Side-chain replacements in a minibinder against the ZBTB43 BTB domain

A tyrosine, flanked by a proline and a phenylalanine, marked one end of a largely hydrophobic site on the target, the BTB domain of human zinc finger and BTB domain-containing protein 43. An 83-residue minibinder lay across this site with its first and fourth helices. All structures and outcomes here were computed, and none was measured.

Target sequence: CDVSIVVQGHIFRAHKAVLAASSPYFCDQVLLKNSRRIVLPDVMNPRVFENILLSSYTGRLVMPA

Starting binder: HSLNGALWAILDFYLAPKKYPKGFKPAIKFLKRFAKKHPKRKKIEKVANGFSKILNKAEKGKLSKKDVKKGIRLLNKLMEILN

Computed backbone of the complex, before any changes:
């Protein structure tokens, strides 16, 4: 992992390639601006962001136990 | 189009609505179609309608900071419904 995303103080580690493929916003941040740390709005629930991020890695929206 | 793609497009819009508006409308349409076969159809449709109202404000150039926060809260609610 080569980039950190911060949501309400929670840190999520990800790969630039995965973020850039998933999101034009993150593509701009990681490729054009070369950001290594991206802070999201405080109103964003960290579990929500985590689920969206993980769905790009797993192909599933919900991670069953 | 997929649920994952729709969710990223909605997130992109609220993170930078002036720079990344393109995916929001198609993502709302996908979400409404997705809801038709879902057990929580009415709850998902309510969220999608909320996104549509925010889209209308954005298209009229009237999107406020408060509208963006409301949109992110709607996304939080959508993810709660989908869990």
């Amino acid at each position: 992992c080569d980039v950190s995303i911060v949501v309400q103080g929670h840190i999520f580690r990800a790969h630039k390639a995965v973020l850039a493929a998933s999101s034009p916003y993150f593509c701009d941040q990681v490729l054009l601006k070369n950001s290594r740390r991206i802070v999201l709005p405080d109103v964003m629930n960290p579990r929500v962001f985590e689920n969206i991020l993980l769905s790009s890695y797993t192909g599933r929206l919900v991670m069953p136990a | 189009h997929s649920l994952n793609g729709a969710l990223w497009a909605i997130l992109d819009f609220y993170l930078a609505p002036k720079k990344y508006p393109k995916g929001f409308k198609p993502a709302i349409k996908f979400l409404k179609r997705f809801a038709k076969k879902h057990p929580k159809r009415k709850k998902i449709e309510k969220v999608a309608n909320g996104f549509s109202k925010i889209l209308n404000k954005a298209e009229k150039g009237k999107l406020s900071k408060k509208d963006v926060k409301k949109g992110i809260r709607l996304l939080n609610k959508l993810m709660e419904i989908l869990n």

Each variant was made from the baseline, the best design up to that point, and compared with it. Its replacements were carried forward only if it became the new baseline.

The first variant combined L15W in helix 1 with R73L in helix 4. Leu15 had rested against target Tyr25, Phe26, Leu40 and Pro41, and Arg73 against target Val43. The pair was predicted to be damaging. Trp15 additionally reached target Met44 and Phe49, but Leu73 made no lasting contact, and binder Leu3 and Leu7 left target Leu61. The bulky ring may have displaced helix 1.

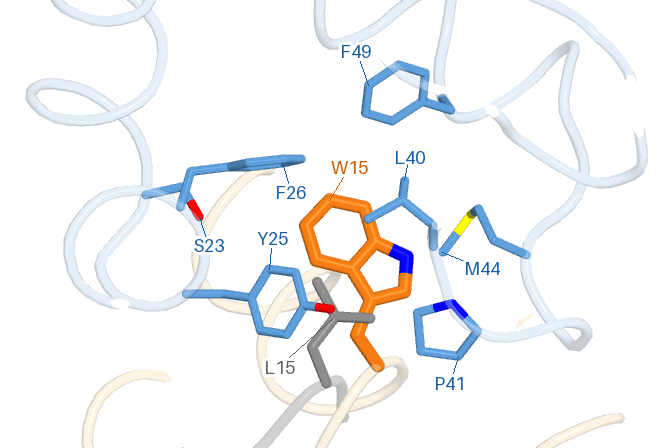
L15W, with the old side chain gray, the new one orange, and target residues including Tyr25, Phe26 and Phe49 blue. Throughout, dashed lines are the polar contacts of just the one model drawn; only those that persist from model to model count as bonds in the text.

Next came W8M and Y20V. Trp8, in helix 1, had nestled among target Ser22, Ser23, Phe26, Phe49, Ile52 and Leu53 and hydrogen-bonded to Ser56, while the binder's loop residue Tyr20 had touched target Pro24 and Tyr25. These replacements were predicted to be severely damaging. The binder could no longer be placed reliably, perhaps because flexible methionine and small valine could not cover the same surface as the rings.

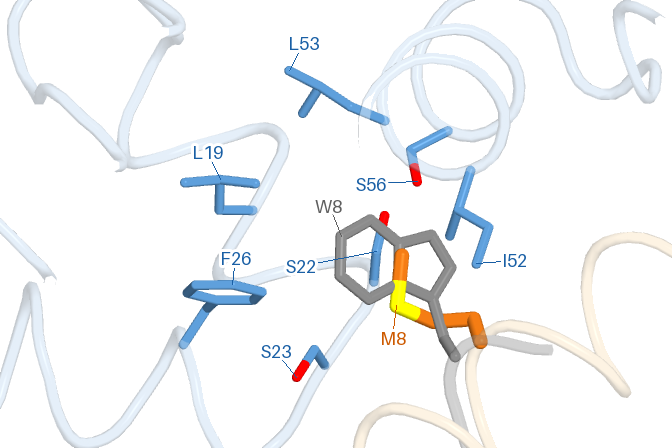
W8M among target residues including Phe26, Ile52 and Ser56.

W8F altered the same pocket residue, alongside N76S in helix 4. Asn76 had hydrogen-bonded to the target backbone at Val43 and Asn45 and touched Val48. The variant was predicted to be tolerated, with no clear gain. Phe8 lost the bond to target Ser56 but kept Phe26 and Ile52 and added Leu19, while Ser76 only grazed target Arg47 and Val48. A nonpolar aromatic ring apparently sufficed in the pocket.

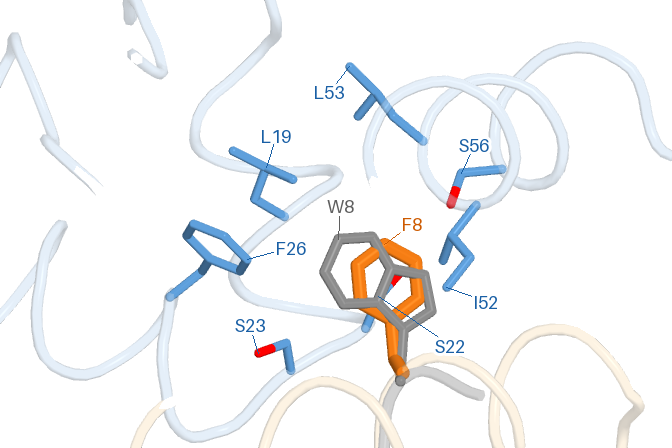
W8F with target Leu19, Phe26, Ile52 and Ser56.

H1M, at the amino terminus, and K66A, in helix 4, replaced residues with no stable target contact. They were predicted to be tolerated. Neither new side chain engaged the target, which probably explained the neutral result.

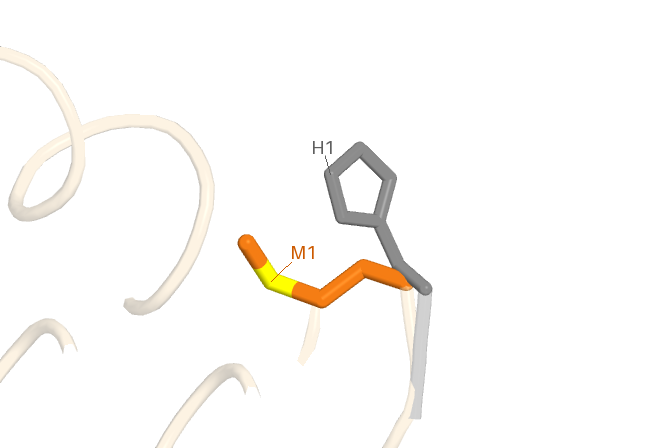
H1M, with no target residue near enough to draw.

D12S in helix 1 was paired with K69I in helix 4. Asp12 had hydrogen-bonded to target Ser23 and touched Tyr25, and Lys69 had brushed target Val43. The prediction was that both together were tolerated, without benefit. Ser12 kept the hydrogen bond and met target Pro24, suggesting that a small polar group could serve without a charge. Ile69 remained marginal.

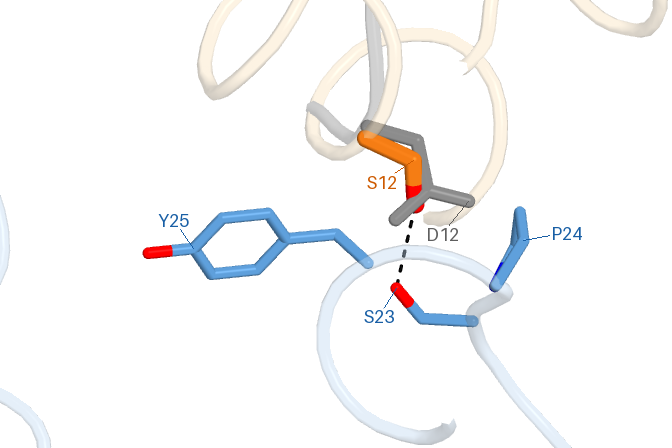
D12S beside target Ser23, Pro24 and Tyr25.

Y14F in helix 1 and R33K in helix 2 changed residues that had no persistent partner on the target. This pair was predicted to be tolerated, leaving the baseline in place. Both replacements were chemically conservative, and neither brought its side chain into the interface.

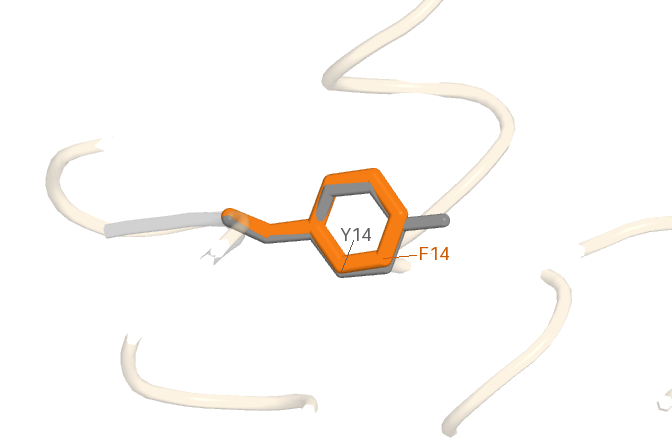
Y14F, with no target residue within drawing range.

P21A in helix 2 and L63V in a loop, both out of contact, accompanied N83Q, where the terminal asparagine had skimmed target Asn51 and Val62. The trio was predicted to be tolerated, making little difference. Gln83 only brushed target Arg47 and Asn51, presumably too lightly to matter here.

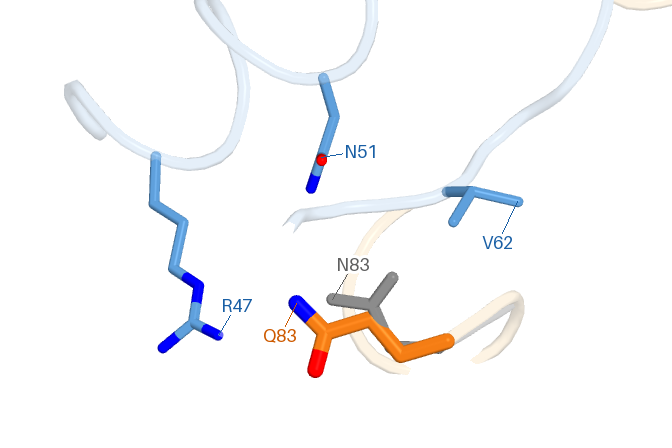
N83Q near target Arg47, Asn51 and Val62.

I72F and N76D both fell in helix 4. Ile72 had lain against target Pro41, Val43 and Met44, a turn away from binder Asn76 and its bonds to the target backbone. The combination was predicted to be highly advantageous and became the baseline. Phe72 covered target Val43 and Met44, while Asp76 stayed against target Asn45 and Val48 without the backbone bonds. Binder Tyr20 also gained a hydrogen bond to target Asp28. The ring may have suited the nonpolar patch, and the acid may have benefited from nearby target Arg47, although no salt bridge appeared. Neither replacement was tested alone.

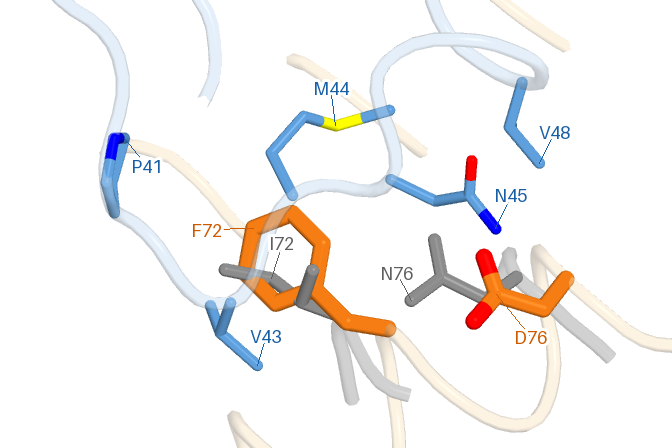
N76D and I72F with target Val43, Met44, Asn45 and Val48.

K66S, at a noncontacting position in helix 4, was then combined with N83Q, where Asn83 now grazed target Met63. The variant was predicted to be tolerated but no better. Gln83 hydrogen-bonded to target Asn51 and leaned on Met63, while binder Leu3 left target Leu61. An exposed hydrogen bond often adds little, because water competes for it.

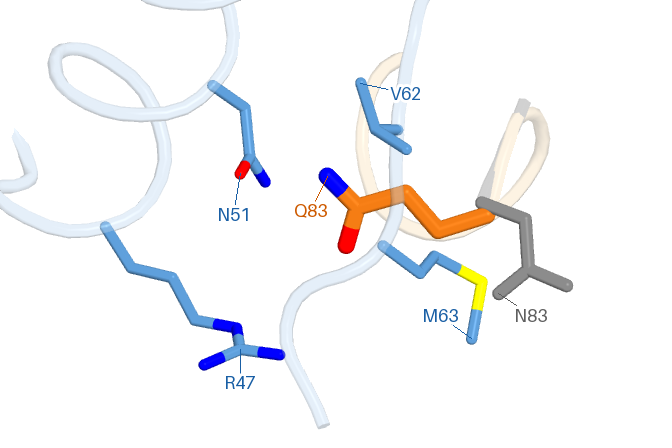
N83Q with target Asn51, Val62 and Met63.

Another variant joined N83Q to P39K, replacing the same lightly touching asparagine and a loop proline that had no target contact. Predicted to be slightly advantageous, it became the baseline. Lys39 stayed clear of the target and Gln83 merely skimmed target Arg47, Asn51 and Val62, so the contacts did not explain the gain.

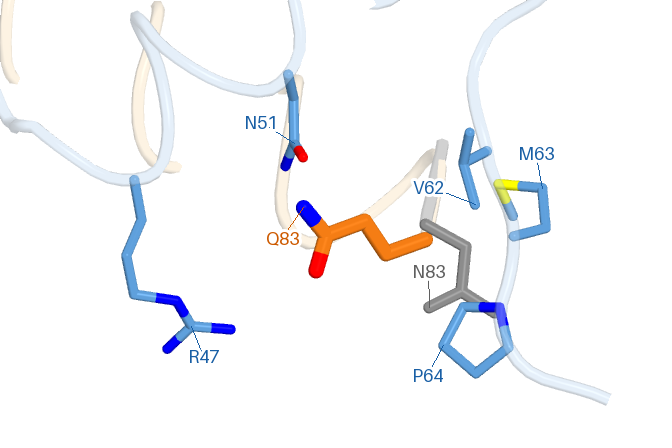
N83Q near target residues including Arg47, Asn51 and Val62.

A58V in helix 3 came with R73K and D76N. Ala58 had been out of contact, Arg73 in this baseline had hydrogen-bonded to the backbone of target Val43, and Asp76 had touched target Asn45 and Val48. The set was predicted to be strongly damaging. Val58 and Lys73 had no lasting partners, and Asn76 retained only target Val48. Removing the negative charge was one plausible cause, though it was not isolated.

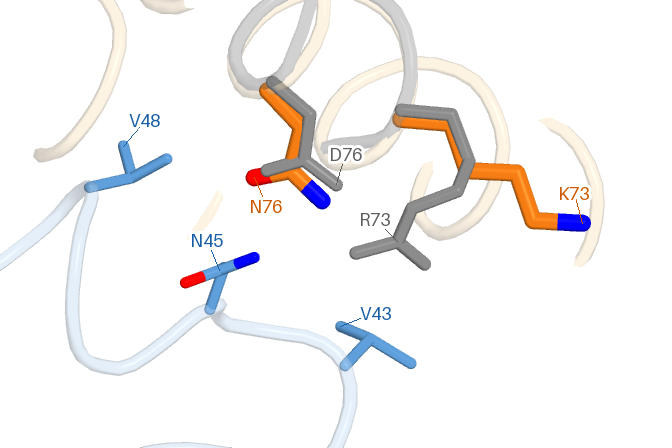
D76N and R73K with target Val43, Asn45 and Val48.

N4Q in helix 1 was tried with G71M and D76S in helix 4. Asn4 had hydrogen-bonded to target Ser55 and Ser56, Gly71 had no partner, and Asp76 had sat against target Asn45 and Val48. The predicted effect was severely damaging. Gln4 lost the bond to target Ser55, Ser76 scarcely reached target Val48, and Met71 made no stable contact. Serine had been tolerated in place of Asn76 earlier, so the loss of aspartate may have mattered more than the arrival of serine.

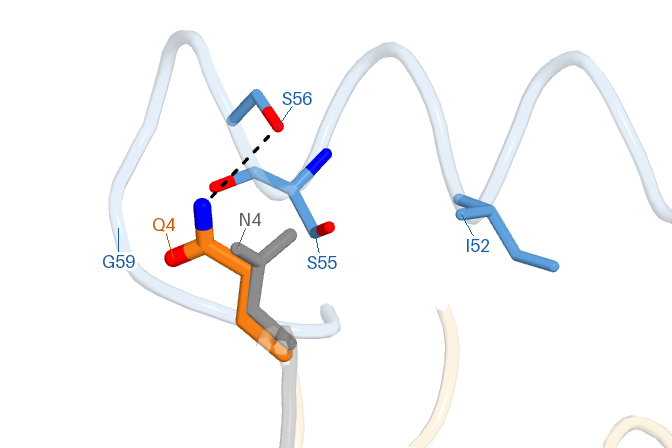
N4Q beside target Ile52, Ser55 and Ser56.

Y20K and Q83Y altered opposite ends of the interface. Tyr20 had touched target Pro24 and Tyr25 and bonded to Asp28, whereas Gln83 had made only glancing contacts. Together they were predicted to be damaging. Tyr83 spread over target Leu61 through Pro64 and hydrogen-bonded to Asn51 and the Val62 backbone. However, Lys20 disengaged, and binder Leu7 and Met79 lost target Leu61. The new contacts may have come at the expense of established packing.

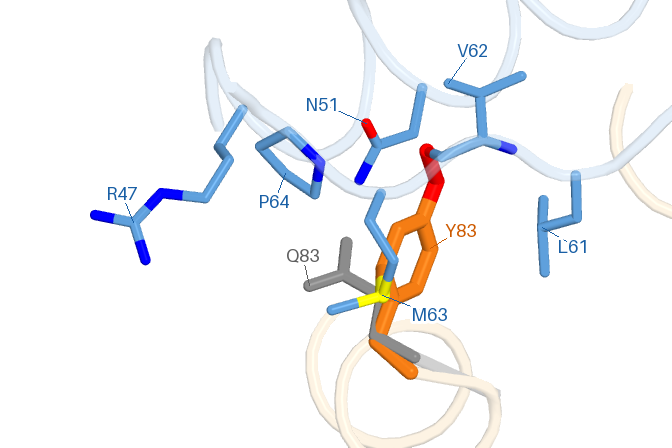
Q83Y with target Asn51, Leu61, Val62, Met63 and Pro64.

N4T and Y20R replaced the asparagine bonded to target Ser55 and Ser56 and the tyrosine bonded to target Asp28. This variant was predicted to be tolerated, roughly matching the baseline. Thr4 kept the bond to target Ser55, and Arg20 found no steady partner. Binder Asp12 gained a hydrogen bond to the backbone of target Tyr25, which possibly offset the losses.

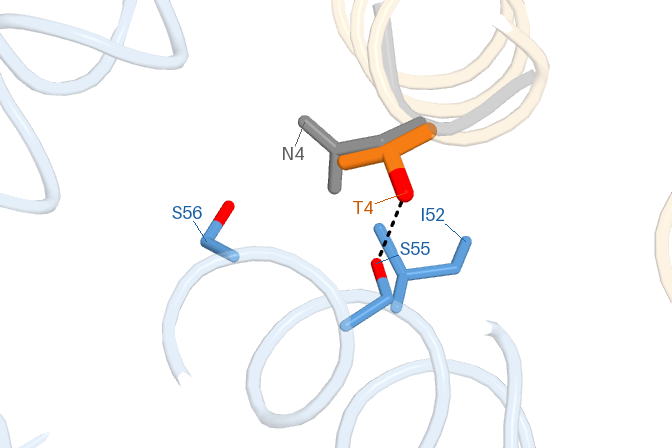
N4T next to target Ile52, Ser55 and Ser56.

In helix 4, R73K was paired with L82W. Arg73 had bonded to the backbone of target Val43, and Leu82 had rested on target Leu61. The pair was predicted to be heavily damaging. Lys73 barely reached the target, and although Trp82 added target Met63, binder Met79 lost target Ile52 and binder Tyr20 lost its hydrogen bond. The large ring may have disturbed the seating of the helix.

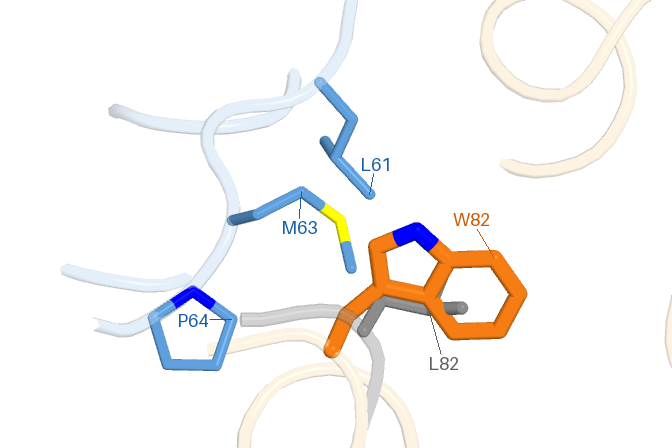
L82W with target Leu61, Met63 and Pro64.

Y20H with R73K replaced the hydrogen-bond partners of target Asp28 and Val43, respectively. The result was predicted to be slightly damaging. His20 held no stable contact, and Lys73 only grazed target Val43. The cost may have stayed small because binder Asp12 again bonded to the backbone of target Tyr25.

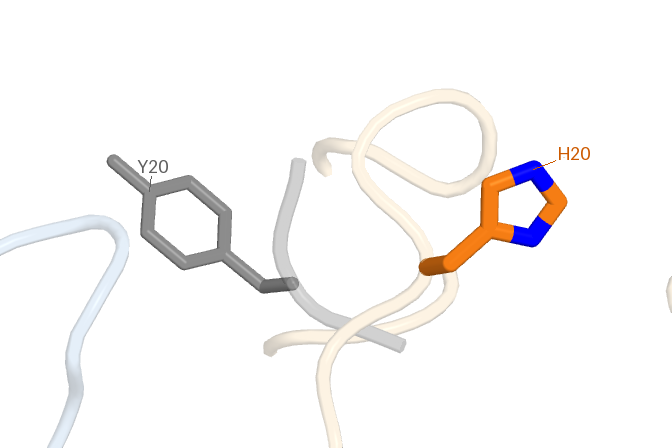
Y20H, with the old binder laid onto the new pose and no target residue near enough to draw.

N4L, W8Y and K19F were introduced together. Asn4 had bonded to target Ser55 and Ser56, Trp8 had filled the pocket beside them, and Lys19, in a loop, had brushed target Asp28. These replacements were predicted to be severely damaging. No dependable arrangement of the complex emerged. Leucine's side chain cannot hydrogen-bond, and tyrosine may have buried a hydroxyl where phenylalanine had been accepted, but the causes could not be separated.

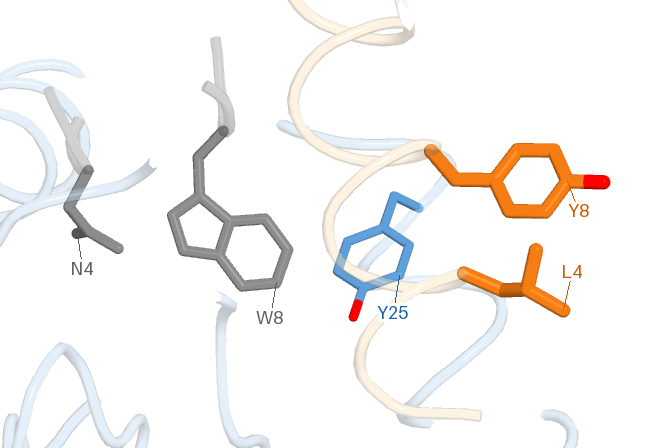
W8Y and N4L with target Tyr25, the old binder laid onto the new pose.

Y14L and P21A, at noncontacting positions in helices 1 and 2, were combined with R73K, which replaced the arginine bonded to target Val43. The variant was predicted to be slightly advantageous and became the baseline. None of the new side chains held a target contact, leaving the gain unexplained. The result did suggest that the earlier large losses involving R73K owed more to the accompanying replacements.

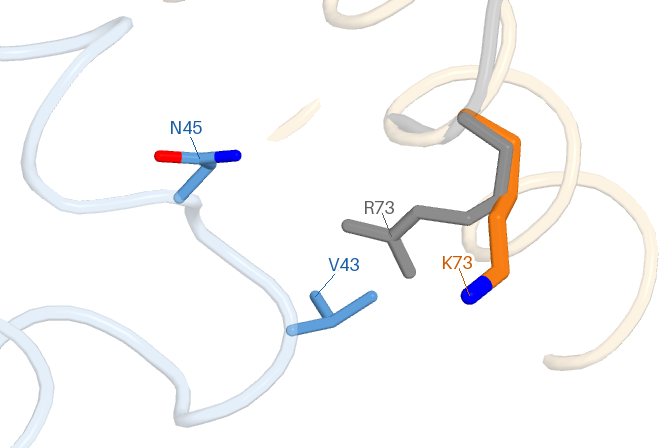
R73K near target Val43 and Asn45.

This design was the best overall, carrying Y14L, P21A, P39K, I72F, R73K, N76D and N83Q. Together these were predicted to be highly advantageous relative to the start, and the interface was modelled with confidence.

Final binder: HSLNGALWAILDFLLAPKKYAKGFKPAIKFLKRFAKKHKKRKKIEKVANGFSKILNKAEKGKLSKKDVKKGFKLLDKLMEILQ

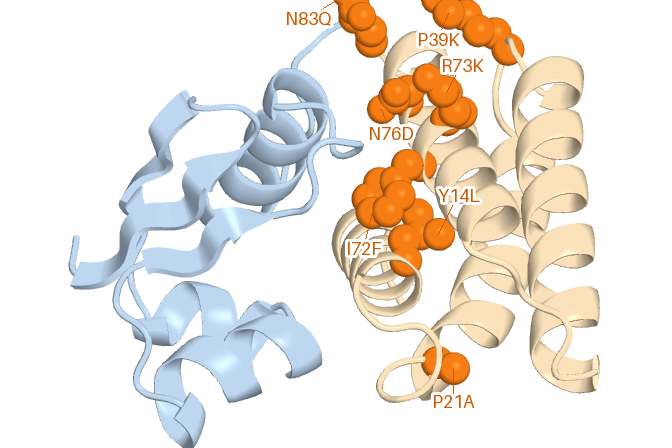
The whole final complex, with the target pale blue, the binder pale orange and the side chains that differ from the start as orange spheres.

On binder helix 1, the predictions favored tryptophan or phenylalanine at position 8, in the pocket by target Phe26 and Ile52, with leucines at 3, 7, 11 and 15 covering the surrounding nonpolar surface. Small hydrogen-bonding side chains suited positions 4 and 12, opposite the target's serines. In the following loop, Tyr20 reached target Tyr25 and Asp28, though it was not indispensable.

On helix 4, the largest predicted gain came from phenylalanine at 72, against target Val43 and Met44, together with aspartate at 76, beside target Asn45. Binder Leu75, Met79 and Leu82 continued the hydrophobic contact across target Val48, Ile52 and Leu61. The predictions disfavored variants that removed Asp76, put methionine or tyrosine at 8, or placed large aromatic rings at 15, 82 or 83, although each of these came with other replacements. They generally favored preserving the fit of both helices over adding contacts with bulkier side chains.